The target was an ABC transporter ATPase from Flavobacteriales, possibly a single domain of the full protein.

Target sequence: MIFQNLHPQSKIWLYISPISIDSVTKKNIFSLFKDFVDNWKSHGQTVNGQLKFIKDNLLVVGADYFPDGMCGRAVDEQVRFINQINEGFNLDLLNRTNIAFVQQDSIVVHNYNNLDALIKKGTVNKSTIYCNTFCTKNSDEIYLPFGESPFSTTFFSS

Starting minibinder sequence: QLFREFEDFDFDSSDIDKIEEIIRELLRFFEDESAEEELSEEEQKRLASFMFFLYQRFPNNDDVTARQRSLLDRLYIAALEYEKKNQ

All structures and binding effects described here come from computational prediction, and none was measured.

## Position 83

The first mutant carried the swap E83->N in the binder's fifth helix and scored level with the starting design. E83 had formed a salt bridge with R96, in a loop of the target, whereas the shorter, uncharged asparagine found no lasting partner. Elsewhere, binder D62 gained a salt bridge with target K137. The bridge to R96 may therefore have been worth little, or the new one may have compensated for it. The swap was not kept.

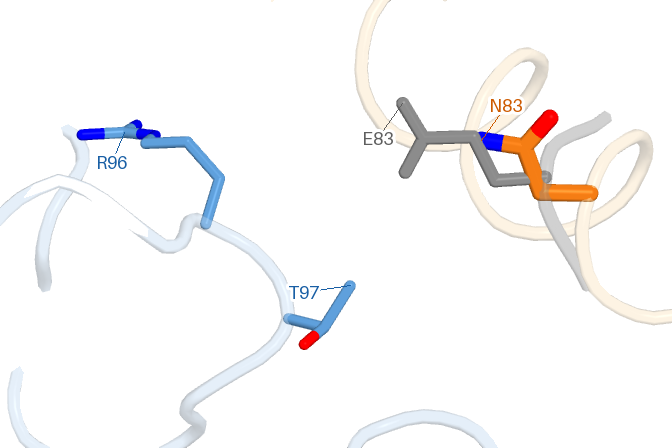
The E83->N swap beside target R96 and T97, with the old side chain in gray, the new one in orange and target residues in blue. Dashes in these pictures mark polar contacts in a single prediction; the text counts only contacts that most of the models share.

## Positions 77, 80 and 84

Together, I77->A, L80->T and K84->H were predicted to be severely damaging. The original residues lay along one face of the fifth helix. I77 had packed against target F134, P150 and F151, and L80 against target R96, T97, Y112 and F151, while K84 had rested on target Y112 and N113 and formed a salt bridge with D116. The mutant could not be placed reliably on the target. Shrinking both hydrophobic residues while removing the lysine's charge plausibly stripped this face of its grip, although the share of each swap was unknown.

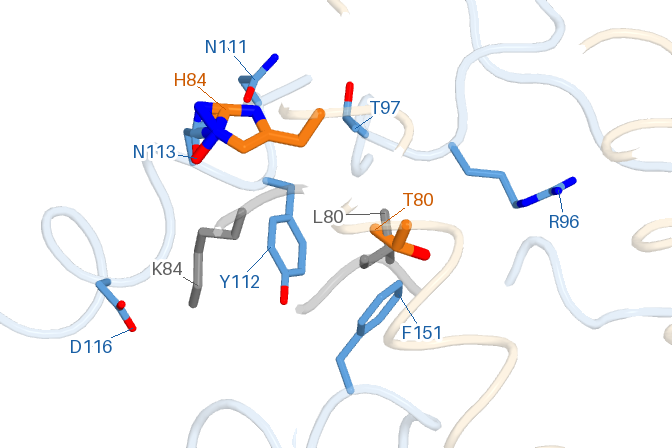
L80->T and K84->H with target residues including R96, Y112, D116 and F151.

## Positions 69, 76 and 80

A mutant combining R69->E, Y76->F and L80->Y scored far below the starting design. Binder R69 had hydrogen-bonded to target T136, and binder Y76 had lain against target R96 and F134, next to the patch covered by L80. No dependable binding geometry emerged, so the new contacts could not be assessed. The charge reversal at position 69 and the bulky ring at position 80 were both possible causes, but neither was separated from the loss of the hydroxyl at position 76.

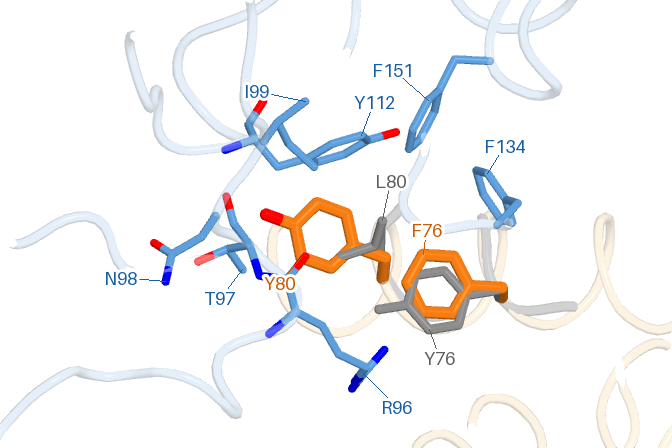
L80->Y and Y76->F laid onto the earlier design's pose, near target R96, Y112, F134 and F151.

## Positions 52, 76 and 77

With F52->Y, Y76->E and I77->L, the modelled interaction became weaker. F52, in the binder's fourth helix, had packed against target L94, but the tyrosine only grazed target V79. E76 retained the contacts with target R96 and F134 and added a salt bridge to R96. L77 still reached target P150 and F151 but no longer F134, and binder Y55 lost its hydrogen bond to the F134 backbone. The added salt bridge apparently did not make up for these losses, and the starting design remained the best design so far.

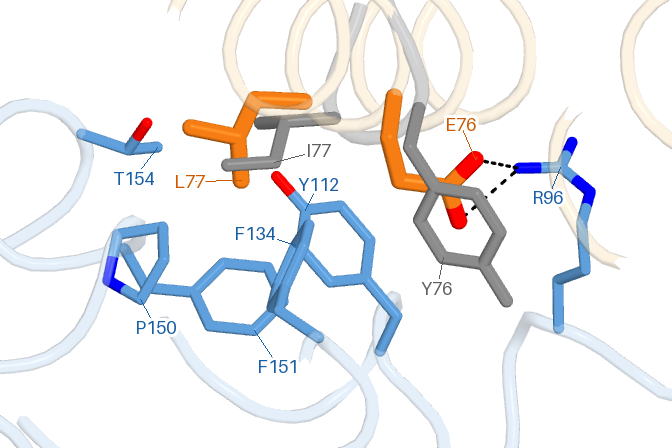
I77->L and Y76->E among target R96, F134, P150 and F151.

## Position 81

On its own, E81->L was predicted to destabilize the complex greatly. The binder's glutamate had hydrogen-bonded to target Y112 and packed against Y112 and T154, both in helices. With leucine there, the prediction no longer settled on a credible binding mode. Leucine can pack but has no side-chain group that accepts a hydrogen bond, which suggested that the polar link to Y112 helped to hold this end of the helix in place.

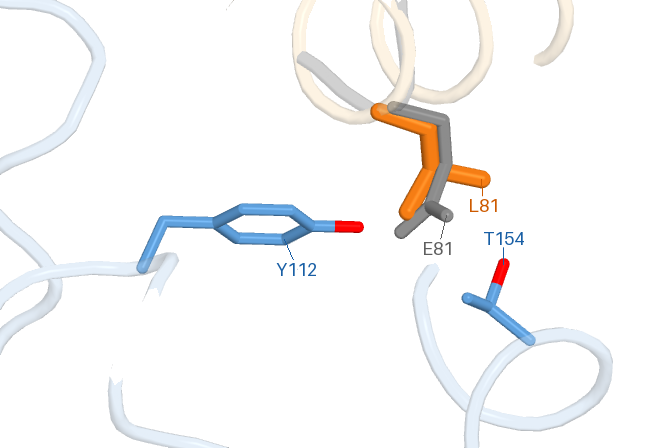
E81->L laid onto the earlier design's pose, beside target Y112 and T154.

## Position 53

The swap F53->S, in the fourth helix, was predicted to be harmless. The phenylalanine had packed against target V79, and the small serine made no persistent contact with the target. Since a whole aromatic ring could be removed without evident cost, this contact was probably peripheral. The swap offered no advantage either, and F53 stayed.

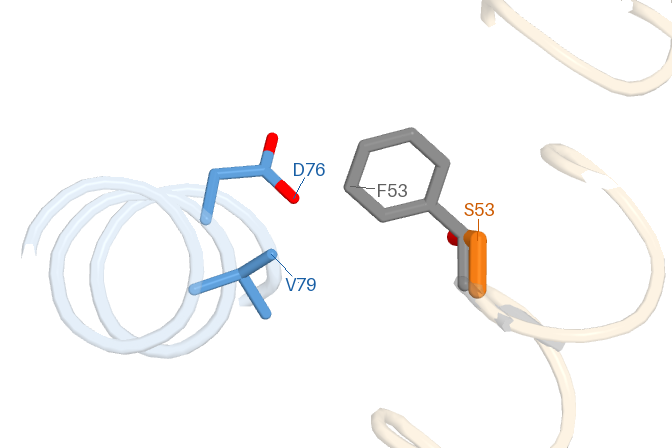
F53->S near target D76 and V79.

## Position 60

The N60->Y mutant scored above the starting design. In the binder loop following the fourth helix, N60 had touched only target K11. The tyrosine packed along K11, I12 and W13 in a target strand and against T136 in a nearby loop. It also formed a hydrogen bond from its own backbone to K11 and another to the backbone of I12. A large ring with a polar tip seemed well suited to a site offering both packing surface and an available backbone group.

Nearby contacts shifted as well. Binder Y55 exchanged its packing and hydrogen bond with target F134 for packing on R96, and binder Q56 left target W13. The swap was carried forward, making this mutant the best design so far.

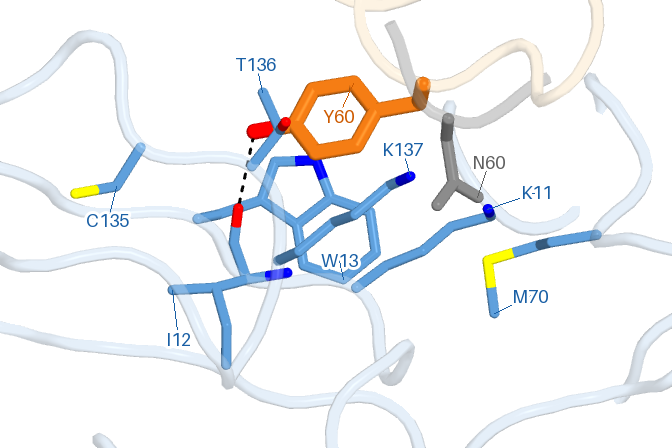
N60->Y with target residues including K11, I12, W13 and T136.

## Position 80

Introduced into the Y60 design, L80->I was predicted to be harmful. Leucine had packed against target R96, Y112 and F151. Isoleucine kept R96 and Y112 but lost F151, and binder K84 also lost contact with target N113. The two side chains are the same size, but isoleucine branches closer to the backbone, so this site appeared to depend on shape as well as hydrophobicity. L80 was retained.

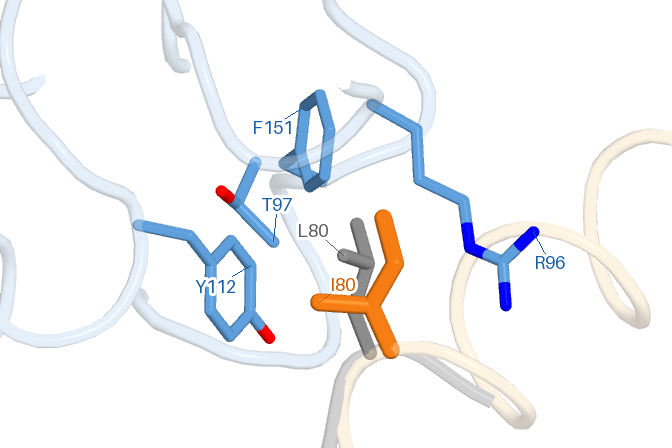
L80->I amid target R96, T97, Y112 and F151.

## Position 73

Lengthening an acidic side chain in the fifth helix, D73->E, left the modelled interaction essentially unchanged. Aspartate had packed against target F134, and glutamate reached P150 as well. Binder Y76 gained a hydrogen bond to the backbone of target R96, but binder R69 lost one to the F134 backbone, and binder I77 lost its packing on F134. These gains and losses may have cancelled out, and the swap was not adopted at this stage.

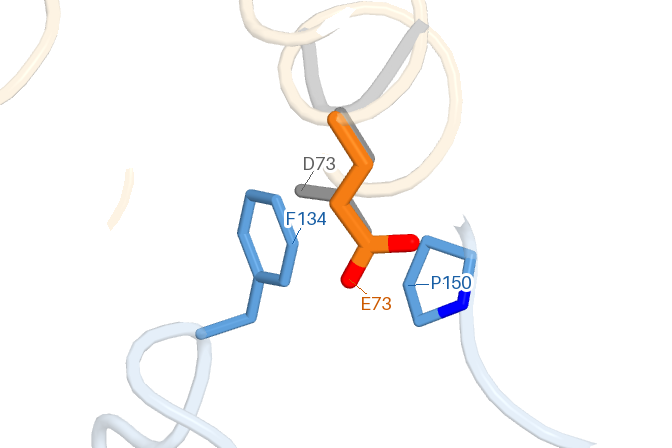
D73->E next to target F134 and P150.

## Position 1

At the binder's N-terminus, Q1->S was predicted to be tolerated. Neither glutamine nor serine engaged the target consistently, so a neutral result was unsurprising. The best design so far kept Q1.

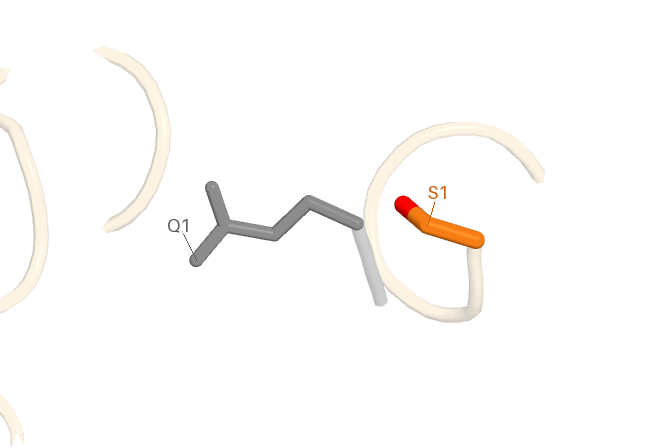
Q1->S, with no target residue close enough to be drawn.

## Positions 69, 73 and 80

The combination of R69->V, D73->G and L80->A was predicted to be highly damaging. Binder R69 had hydrogen-bonded to target T136 and the F134 backbone, D73 had packed on target F134, and L80 had covered target R96, Y112 and F151. No trustworthy arrangement of the complex was found for the mutant. Every swap shortened a contacting side chain, and glycine may also have loosened the helix. The result agreed with the sensitivity of position 80, without showing that A80 alone was responsible.

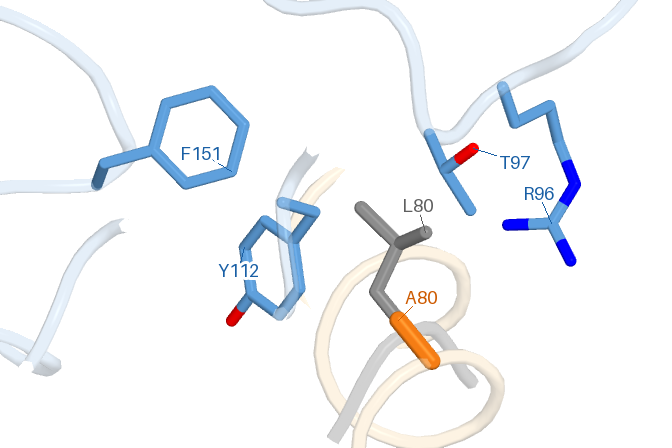
L80->A laid onto the earlier design's pose, facing target R96, T97, Y112 and F151.

## Positions 57, 59 and 73

When R57->K, P59->K and D73->E were made together, the modelled interaction grew stronger. Binder R57 had packed on target G72 and formed a salt bridge with target D76, and K57 maintained neither contact. At the end of the fourth helix, K59 preserved the proline's packing on target T136 and added a hydrogen bond to the backbone of T133. E73 again touched both target F134 and P150.

Elsewhere, binder F52 moved from target V79 to R96, binder Y55 returned from R96 to F134, and binder Q56 left V79. Binder D62 gained a salt bridge with target K137. Because D73->E alone had been neutral, the gain probably involved one or both lysines, perhaps through closer engagement of the target loop from T133 to K137. All three swaps were carried forward in what became the best design so far.

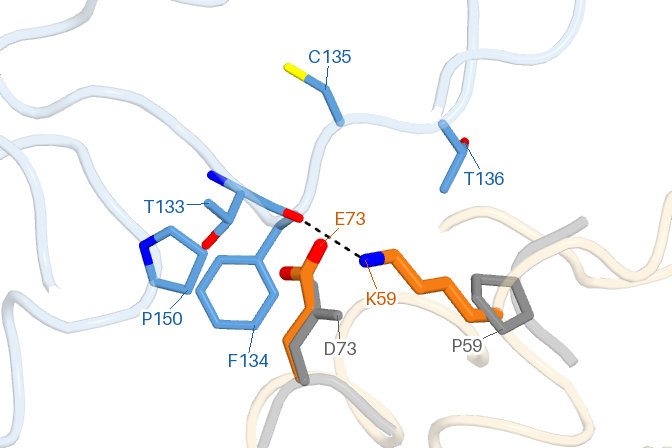
P59->K and D73->E along target T133, F134, T136 and P150.

## Positions 62, 76 and 84

The mutant bearing D62->W, Y76->W and K84->M scored far below the best design so far. D62, in the binder loop, had formed salt bridges with target K11 and K137, whereas tryptophan merely packed on target Q9. W76 kept the contact with target F134 and added R96. M84 touched target T97, giving up the lysine's packing on Y112 and N113 and its salt bridge with D116.

The binder also shifted on the target. Y60 lost its backbone hydrogen bond to target K11 and its packing on I12, and L80 lost target F151. Removing charge pairs at both ends of the interface may have allowed this movement, although added bulk could also have forced it.

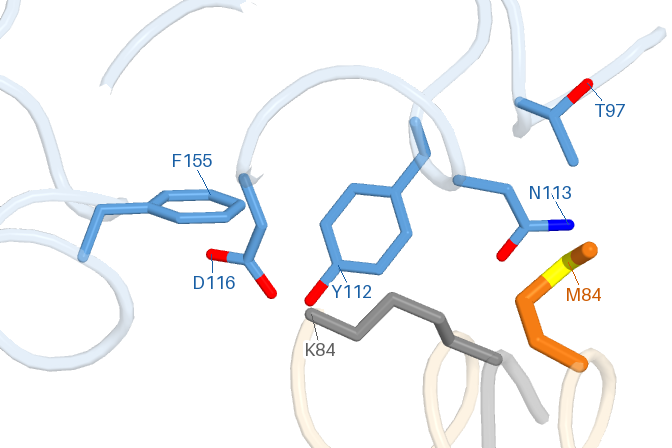
K84->M with target residues including T97, Y112, N113 and D116.

## Position 76

The single swap Y76->H was predicted to be neither helpful nor harmful. Tyrosine had packed on target F134, and histidine touched both F134 and R96. Binder Y60 lost its packing on target I12, while binder D62 traded its salt bridge with target K137 for a hydrogen bond to the backbone of M70. A smaller, more polar ring therefore seemed adequate at position 76, but the tyrosine was kept.

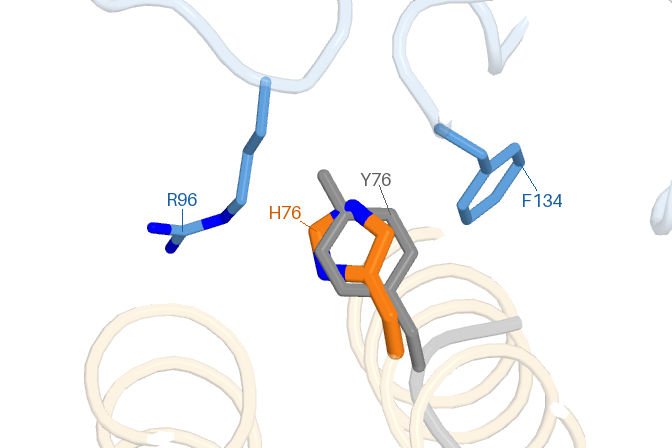
Y76->H beside target R96 and F134.

## Positions 15, 52 and 76

A mutant with D15->N, F52->I and Y76->L scored about the same as the best design so far and was not carried forward. Binder position 15 had no regular contact with the target before or after. I52 packed on target R96 and L76 on target F134, just as the aromatic residues had, suggesting that neither contact required a ring. Binder D62 again exchanged target K137 for the M70 backbone, and binder K84 lost its packing on target Y112, with no evident net cost.

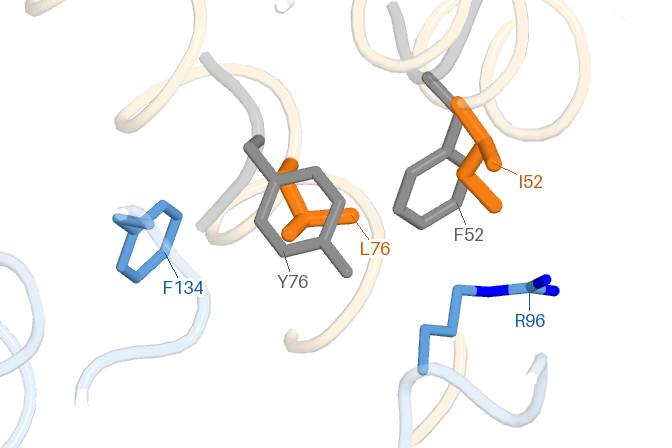
Y76->L and F52->I near target R96 and F134.

## Position 81 revisited

The swap E81->W was predicted to destabilize the complex. The glutamate's hydrogen bond to target Y112 and its packing on Y112 and T154 gave way to a glancing contact with Y112. The predicted penalty was milder than for leucine, though on a different background. Both results suggested that this position needed a hydrogen-bond acceptor and that hydrophobic surface was no substitute.

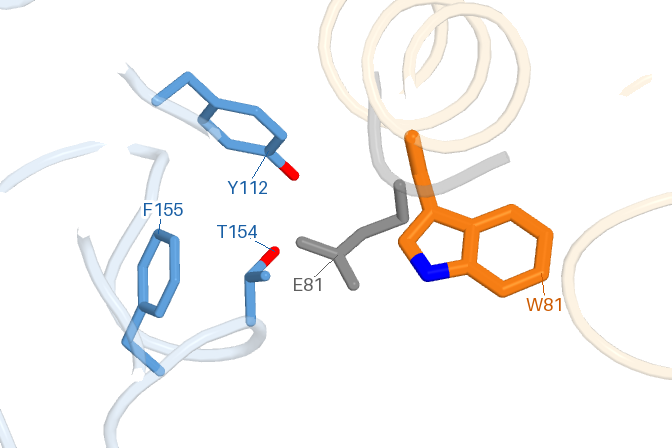
E81->W near target Y112, T154 and F155.

## The final design and the target's preferences

The best design overall carried R57->K, P59->K, N60->Y and D73->E. It scored far above the starting design, and its interface was predicted with confidence.

Final sequence: QLFREFEDFDFDSSDIDKIEEIIRELLRFFEDESAEEELSEEEQKRLASFMFFLYQKFKYNDDVTARQRSLLERLYIAALEYEKKNQ

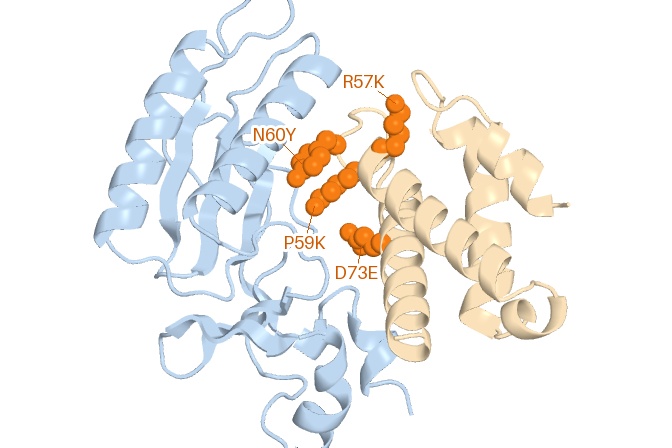
The whole final complex, with the target in pale blue, the binder in pale orange and the side chains that differ from the start as orange spheres.

The predictions favored a binder whose fifth helix covered the target's largely aromatic patch of Y112, F134, P150 and F151. Single swaps supported leucine at binder position 80, shaped to reach target F151, and glutamate at 81, hydrogen-bonded to target Y112. Binder I77 and K84, the latter paired with target D116, also appeared worth preserving, although they were changed only in combinations.

At the other end of the interface, the predictions favored tyrosine at binder position 60, lying along the target strand from K11 to W13. Binder K59, bonded to the backbone of target T133, was supported as part of a group with K57 and E73, and acidic D62 complemented the target lysines nearby. Binder positions 1, 15, 52, 53, 73, 76 and 83 each tolerated at least one alternative. The changes to avoid, on this computed evidence, were hydrophobic replacements for E81, departures from leucine at position 80, and combinations that shrank the fifth helix's contacting side chains or replaced the charges at 62 and 84 with hydrophobic residues.